The target is a DUF4279 domain-containing protein from Alteromonadales.

Target sequence: MIEEISVSVNFCGNKFSPHKAEEVTGLALSNKIEFGDIALSGKYKGKPVPYGSGTLKVPQEINMHERILWLTNALSDKVNTLRKLGADEPHIYIGYFYKEQCNLTLTKREIAAIAKLDLEFCFSCYDISDGE

Starting nanobody, numbered sequentially rather than by an antibody scheme: EVQLVESGGGLVQPGGSLRLSCAASDYDISTAVMGWYRQAPGKGREFVAAIDQYDFTIYADSVKGRFTISRDNSKNTVYLQMNSLRAEDTAVYYCAARDAFGGSYYYWGQGTQVTVSS

Computed backbone of the complex, before any changes:
């Protein structure tokens, strides 16, 4: 049974600036990193980051069954602009949080909307079942 | 080796608060799905909360509105703020971690005891 659905896209690249991407596209990005920022964690901790990054997250107040279409609508005419701004091969990330069995259905409308974005699509399934 | 070390457990009266911490070593939590589970005596392990790499949060119905999961990637630490504690929250609380694009949870802490009693 699907309990929650996390939907987002991370935009990242050596020449990518999330603040510039927000200015040009009007998108609100989170988890923003600019080239040269001193990393607080990860591979580059304590060193200048050699890339820019930002995430478009579907807000949790959006009904979980509407989140995919919310994302595709928000990005509908903006993906090519983001690529020109330096976003290297972004992926749509969908996290499915489930108990017992993870049964996934994408509607025909969702499949068509995702396809128009011309983005790679990644599922991750997270078992949150109670243990024995 | 990867280690998850929980702390912040203890004895508290009903209605009280505790903040649990889970510090990770040899493991970068910034790209992980982090979770809290609990196990009361004689019961199975129960899901409590999770946070993904983009800070999306999930809570068990029994703790919604009372517990808050958060992370501080610069300290490589995950937190569970527990408010309005009840006797039924008494358990050993475990931190769990897995890679965001991996399968099941792969790393577990040793647990910290929370006891809610008058």
């Amino acid at each position: 049974m699907i309990e929650e659905i996390s939907v987002s896209v991370n935009f990242c690249g050596n020449k990518f600036s999330p603040h510039k991407a927000e200015e040009v596209t009007g998108l609100a990005l989170s988890n923003k990193i600019e080239f040269g920022d001193i990393a607080l964690s990860g591979k580059y901790k304590g060193k200048p980051v050699p890339y820019g990054s930002g995430t478009l997250k579907v807000p949790q107040e959006i009904n979980m069954h509407e989140r995919i279409l919310w994302l595709t609508n928000a990005l509908s005419d903006k993906v090519n602009t983001l690529r020109k701004l330096g976003a290297d091969e972004p992926h749509i990330y969908i996290g499915y949080f489930y108990k017992e069995q993870c049964n996934l259905t994408l509607t025909k409308r969702e499949i068509a909307a995702i396809a128009k974005l011309d983005l790679e699509f990644c599922f991750s399934c997270y078992d949150i079942s109670d243990g024995e | 080796e990867v280690q998850l070390v929980e702390s912040g457990g203890g004895l508290v009266q009903p209605g009280g608060s505790l903040r649990l911490s889970c510090a990770a070593s040899d493991y970068d939590i910034s790209t992980a799905v982090m979770g809290w589970y609990r196990q009361a005596p004689g019961k199975g392990r129960e899901f409590v909360a999770a946070i993904d790499q983009y800070d999306f949060t999930i809570y068990a119905d029994s703790v919604k509105g009372r517990f808050t999961i958060s992370r501080d990637n610069s300290k490589n630490t995950v937190y569970l703020q527990m408010n309005s504690l009840r006797a039924e929250d008494t358990a050993v609380y475990y931190c769990a971690a897995r890679d965001a694009f991996g399968g099941s949870y792969y790393y577990w802490g040793q647990g910290t005891q929370v006891t809610v009693s008058s």

All structures and effects described here were computed, and none has been confirmed by experiment.

The first variant was D52Y+G102V. In the binder's CDR2, D52 had hydrogen-bonded to target S6, while G102 in CDR3 grazed target C125. Predicted binding was sharply reduced. The model could not place the variant reliably, so its contacts offered no explanation, though either larger side chain may have crowded the interface.

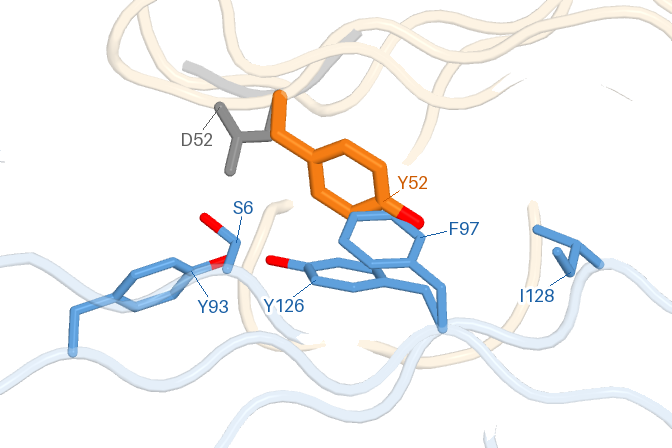
D52Y laid onto the earlier design's pose near target S6, F97 and Y126, with the old side chain gray, the new one orange and target residues blue. The close-ups each come from a single predicted structure, whose polar contacts are dashed; only those that persist from model to model count as bonds in the text.

V33T+F101W changed a CDR1 valine resting against target Y126 and a CDR3 phenylalanine touching target Y93 and C122. The predicted effect was negative. T33 kept its contact with Y126 and added a hydrogen bond to it, while W101 held C122 but lost Y93. The new bond may not have repaid the loss of nonpolar contact.

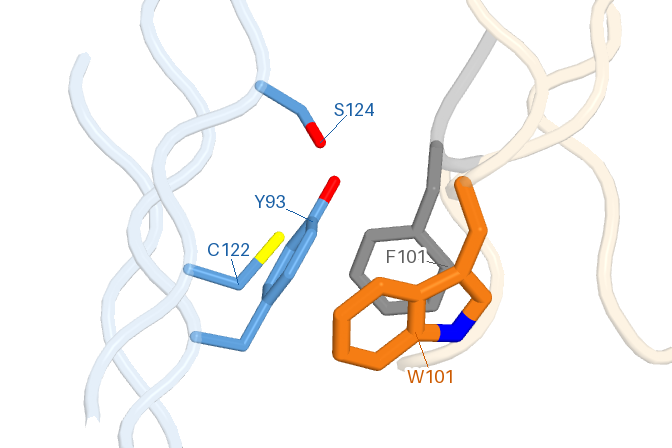
F101W beside target Y93, C122 and S124.

A100D+F101Y edited the same phenylalanine along with its neighbor A100, whose backbone hydrogen-bonded to target S124 and Y126. Predicted binding was essentially unchanged. D100 leaned on Y126 without those bonds, Y101 had no lasting contact, and binder T57 gained a hydrogen bond to target Q60. Perhaps that compensated, or the lost contacts were worth little.

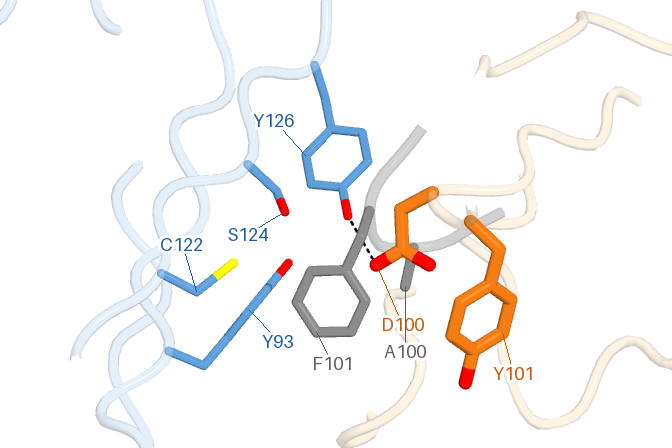
A100D+F101Y with target Y93, C122, S124 and Y126.

Next came Y54Q+A100Y. Y54 in CDR2 had touched target N10, T55, K57 and Y93, with a backbone bond to K57, and A100 had bonded to target S124 and Y126. By the model, the variant was about as likely to bind as before. The backbone bonds survived, Q54 hydrogen-bonded to target N31, and Y100 met Y93 as binder F101 left it, suggesting an even trade.

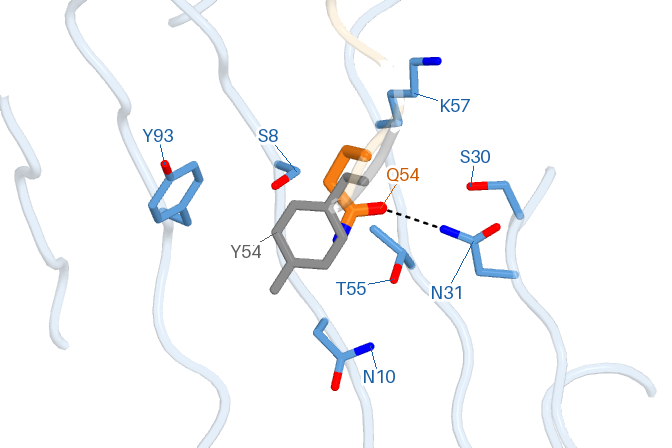
Y54Q among target N10, N31, T55, K57 and Y93.

D55E+Y105D altered two peripheral residues: D55 in CDR2 brushed target N31, K57 and Q60, and Y105 in CDR3 brushed target D127. The predicted effect was roughly neutral, and the starting nanobody remained the working design. E55 stayed marginal, D105 made no stable contact, and binder F101 lost target C122. Apparently little depended on the contacts that changed.

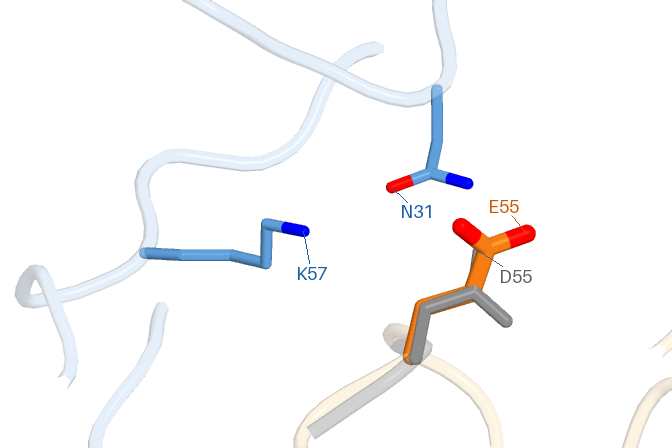
D55E near target N31 and K57.

In F56Y+S104R, the CDR2 phenylalanine had lain against target E4, I5, S6, Q60 and F97, while the CDR3 serine had no regular partner. Predicted binding was improved, and this became the working design. Y56 sat against target S6, V7, K57, Q60 and R67 and hydrogen-bonded to the backbone of V7 and V58. A tyrosine hydroxyl can both donate and accept a hydrogen bond, which plausibly anchored the ring. R104 found no steady partner, although the paired edits left its share unresolved.

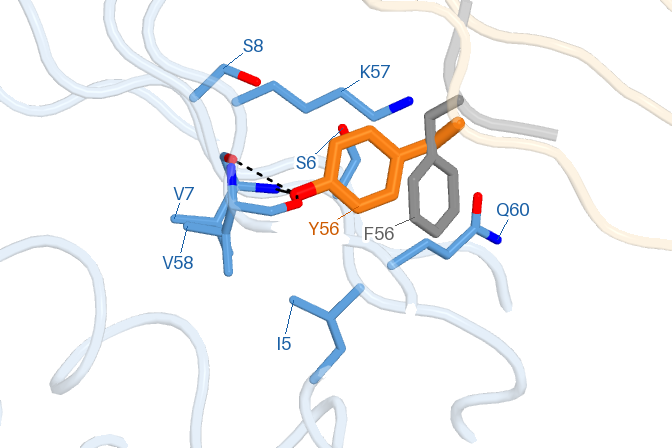
F56Y with target S6, V7, K57, V58 and Q60.

V33F+Y56L replaced that backbone-bonded tyrosine and enlarged V33, which now touched target F97 and Y126. The result was expected to be a much weaker binder. No trustworthy arrangement of the complex emerged. Leucine lacks the hydroxyl and phenylalanine may have been too bulky at position 33, but both explanations remained guesses.

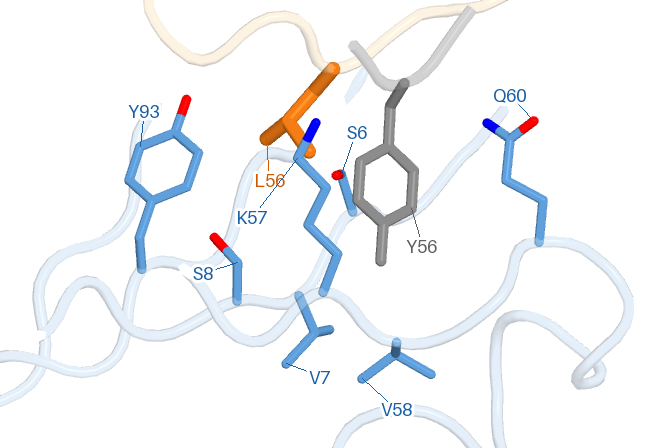
Y56L near target S6, V7, V58 and Q60.

D55E+Y56L paired the same swap of the tyrosine with an edit to D55, whose backbone now bonded to target K57. The predicted effect was strongly negative. L56 reached only target E4 and S6, and E55 had no persistent contact. Since D55E had been tolerated in an earlier pair, losing the tyrosine was the likelier cause.

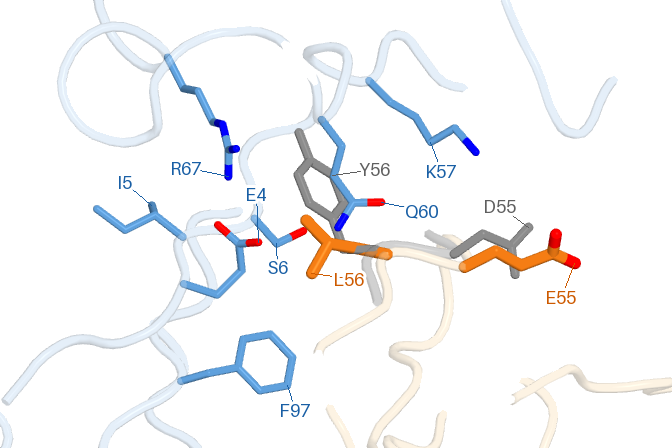
D55E+Y56L beside target E4, S6, K57 and Q60.

Y54Q+Y105P removed two other tyrosines. Y54 lay against target S8, T55 and Y93 and bonded to K57 through its backbone, whereas Y105 had no steady contact. The model rated this variant more likely to bind, and both edits joined the working design. Q54 kept the K57 bond and added one to target N31. In CDR3, G103 formed backbone-to-backbone hydrogen bonds with target C125 and D127, and R98 bonded to the D127 backbone. Proline restricts a loop's shape and may have set this one against the target strand, though it was never tested alone.

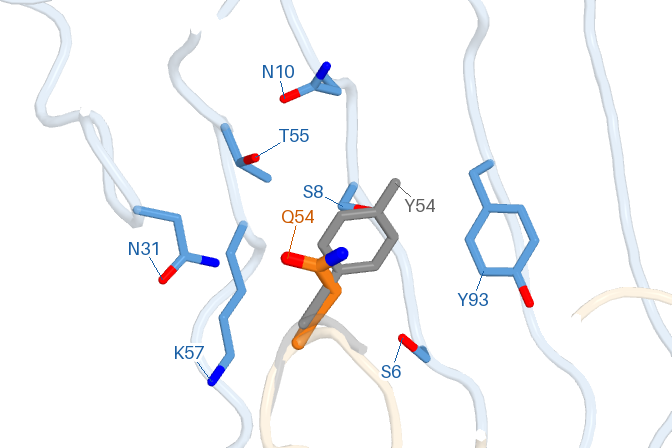
Y54Q with target S8, N31, T55, K57 and Y93.

Y56F+R104S restored two starting residues. Y56 had been bonded to the backbone of target V7 and V58, and R104 had by now formed a salt bridge with target D127. Predicted binding was greatly reduced. F56 still touched target E4, S6, Q60 and R67 but lacked the hydrogen bonds. S104 lost contact, and binder G103 lost its backbone pairing, so both loops probably suffered.

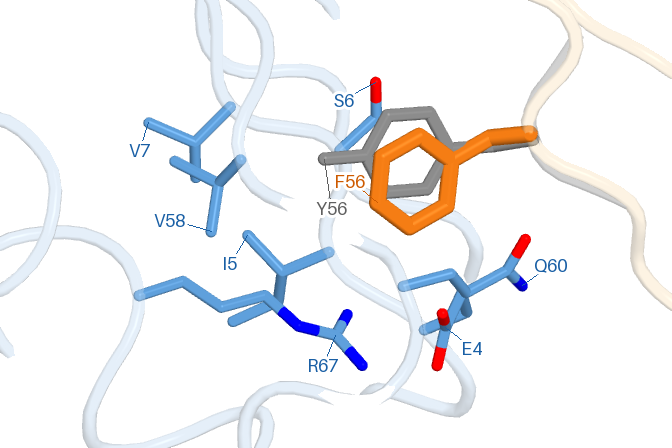
Y56F among target S6, V7, V58, Q60 and R67.

R98Q+F101D stayed within CDR3, where R98 touched target Y126 and bonded to the D127 backbone, and F101 no longer had a stable partner. The predicted effect was positive, and the pair was carried into the working design. Q98 kept the arginine's contacts and D101 remained unengaged, so the edited sites did not explain the gain. It may have been indirect: binder F47 now met target K99, and binder Q53 hydrogen-bonded to Y126.

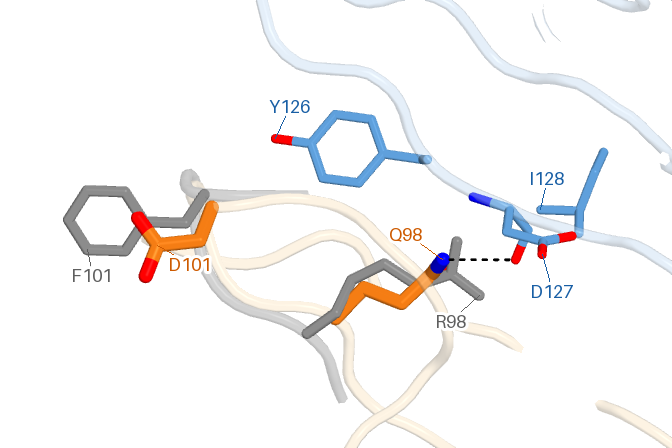
R98Q+F101D with target Y126, D127 and I128.

D55S+Y56V shrank an aspartate that skimmed target K57 and Q60, along with the tyrosine bonded to target V7 and V58. This variant was expected to be a weaker binder. S55 only grazed Q60, and V56 touched just target E4 and S6. Valine presumably could replace neither the ring's reach nor its hydroxyl.

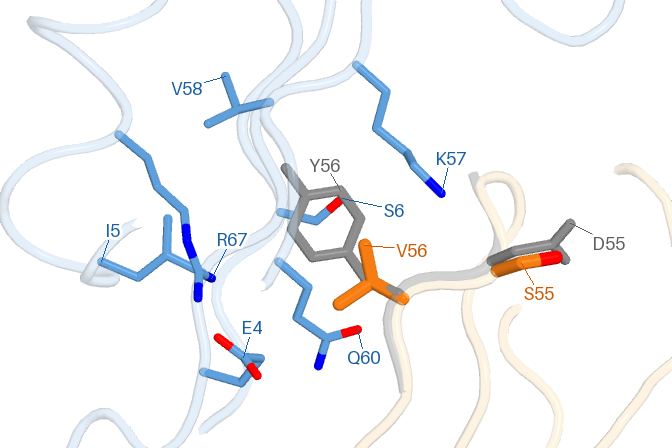
D55S+Y56V near target E4, S6, K57 and Q60.

In I58S+A100F, the CDR2 isoleucine had rested on target E4 and F97, and the alanine's backbone had bonded to target S124. Predicted binding was reduced. F100 kept that bond and added nothing, while S58 made only glancing contact with target E4 and I128. Lost hydrophobic contact with F97 was a plausible cause.

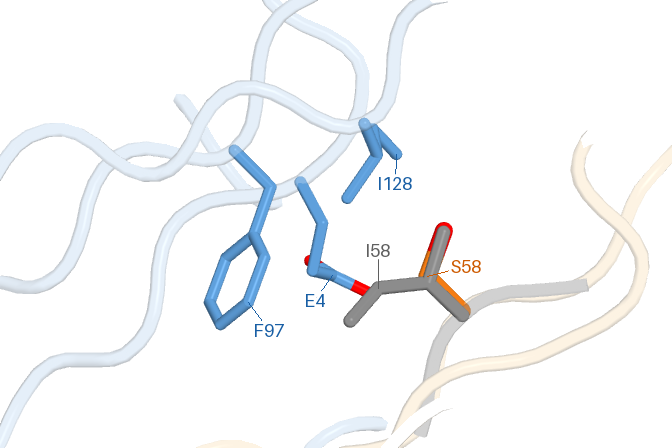
I58S beside target E4, F97 and I128.

Y56F+G103S edited two residues bonded to the target's backbone, Y56 at V7 and V58 and G103 at C125 and D127. By the model, the variant was far less likely to bind. F56 retained only target S6 and Q60, S103 held D127 but lost C125, and binder A100 lost its bond to target S124. Besides the missing hydroxyl, a side chain at 103 may have disturbed the loop's close fit.

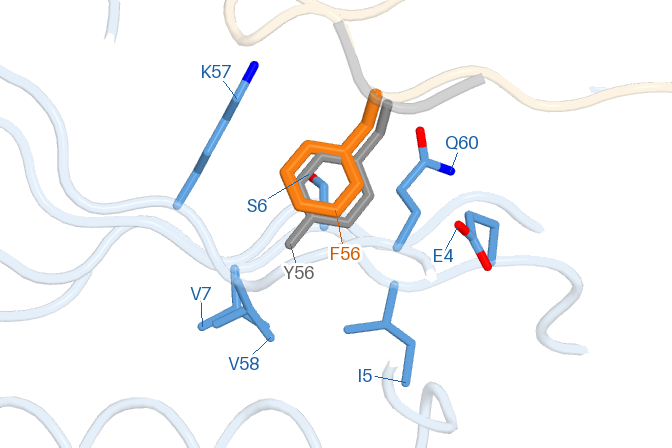
Y56F with target S6, V7, V58 and Q60.

Q54E+Y56S changed the glutamine whose backbone held target K57 and the tyrosine lying against target S6, K57, Q60 and R67. The predicted effect was negative. E54 kept its backbone bond and hydrogen-bonded to target N31 and T55, but S56 bonded only to S6. Serine's hydroxyl probably sat on too short a side chain to reach target V7 and V58.

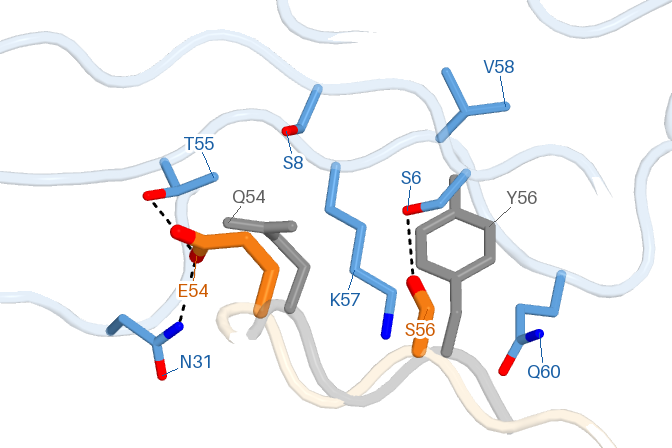
Q54E+Y56S among target S6, N31, T55 and K57.

I58V+D99S trimmed the isoleucine on target E4 and F97 and replaced a CDR3 aspartate at the fringe of target Y126. Predicted binding was about the same, and the working design stayed as it was. V58 preserved both contacts and S99 remained peripheral, suggesting that a smaller branched hydrophobic residue sufficed at 58.

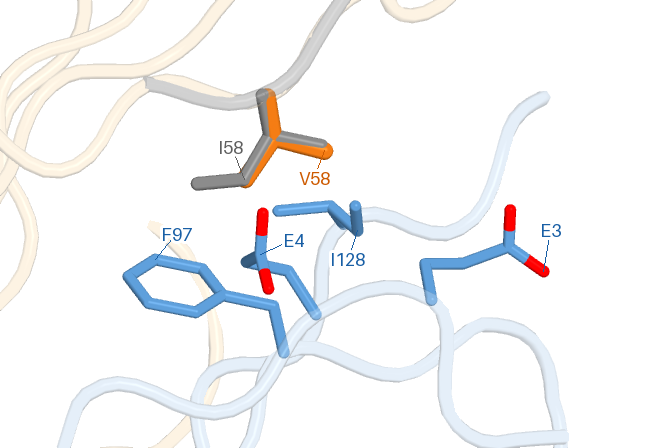
I58V near target E3, E4, F97 and I128.

V33W+Q54W put tryptophan in place of the valine touching target F97 and Y126 and the glutamine bonded to target K57. Predicted binding fell steeply. W33 kept the same partners and W54 added target S8 and Y93, but binder Q53, Q98 and A100 lost their hydrogen bonds to target Y126, D127 and S124, respectively. The large rings may have pushed the loops out of position.

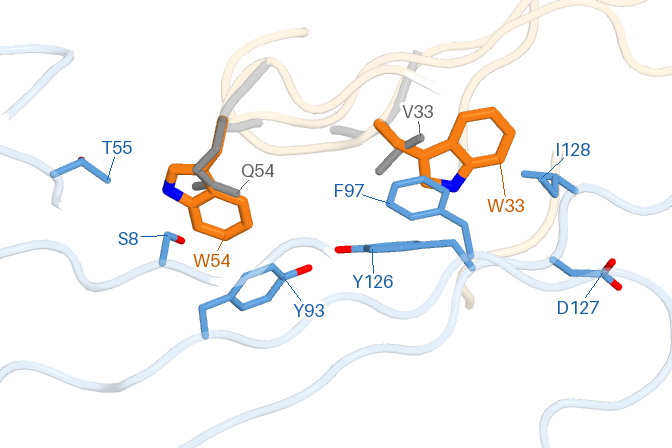
V33W+Q54W with target S8, Y93, F97 and Y126.

The best design overall carried Y54Q+F56Y+R98Q+F101D+S104R+Y105P. It had a confidently modelled interface and was expected to be a much stronger binder than the starting nanobody.

Final sequence: EVQLVESGGGLVQPGGSLRLSCAASDYDISTAVMGWYRQAPGKGREFVAAIDQQDYTIYADSVKGRFTISRDNSKNTVYLQMNSLRAEDTAVYYCAAQDADGGRPYYWGQGTQVTVSS

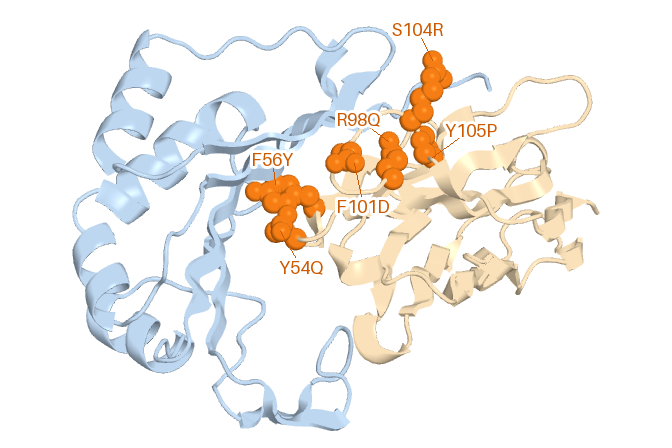
The whole final complex, with the target pale blue, the binder pale orange and side chains that differ from the start as orange spheres.

For this target, the predictions favored a binder that hydrogen-bonds to exposed backbone in two places. In CDR2, that meant tyrosine at 56, with a ring for packing and a hydroxyl reaching target V7 and V58. Every variant that replaced it fared worse, although each carried a second edit. In CDR3, it meant glycine at 103 against target C125 and D127, accompanied by arginine at 104 for the D127 salt bridge, glutamine at 98 and proline at 105.

Around these anchors, the predictions favored modest hydrophobic side chains near target F97: valine at binder position 33, and isoleucine or valine at 58. Binder D52 and Q53 supplied hydrogen bonds, and framework residues R45, F47 and S74 made contacts that were never tested by editing. Binder positions 54, 100 and 101 accepted more variety. The changes to avoid, as far as paired edits could show, were large aromatics at 33 or 52, serine at 58 or 103, and any replacement of Y56.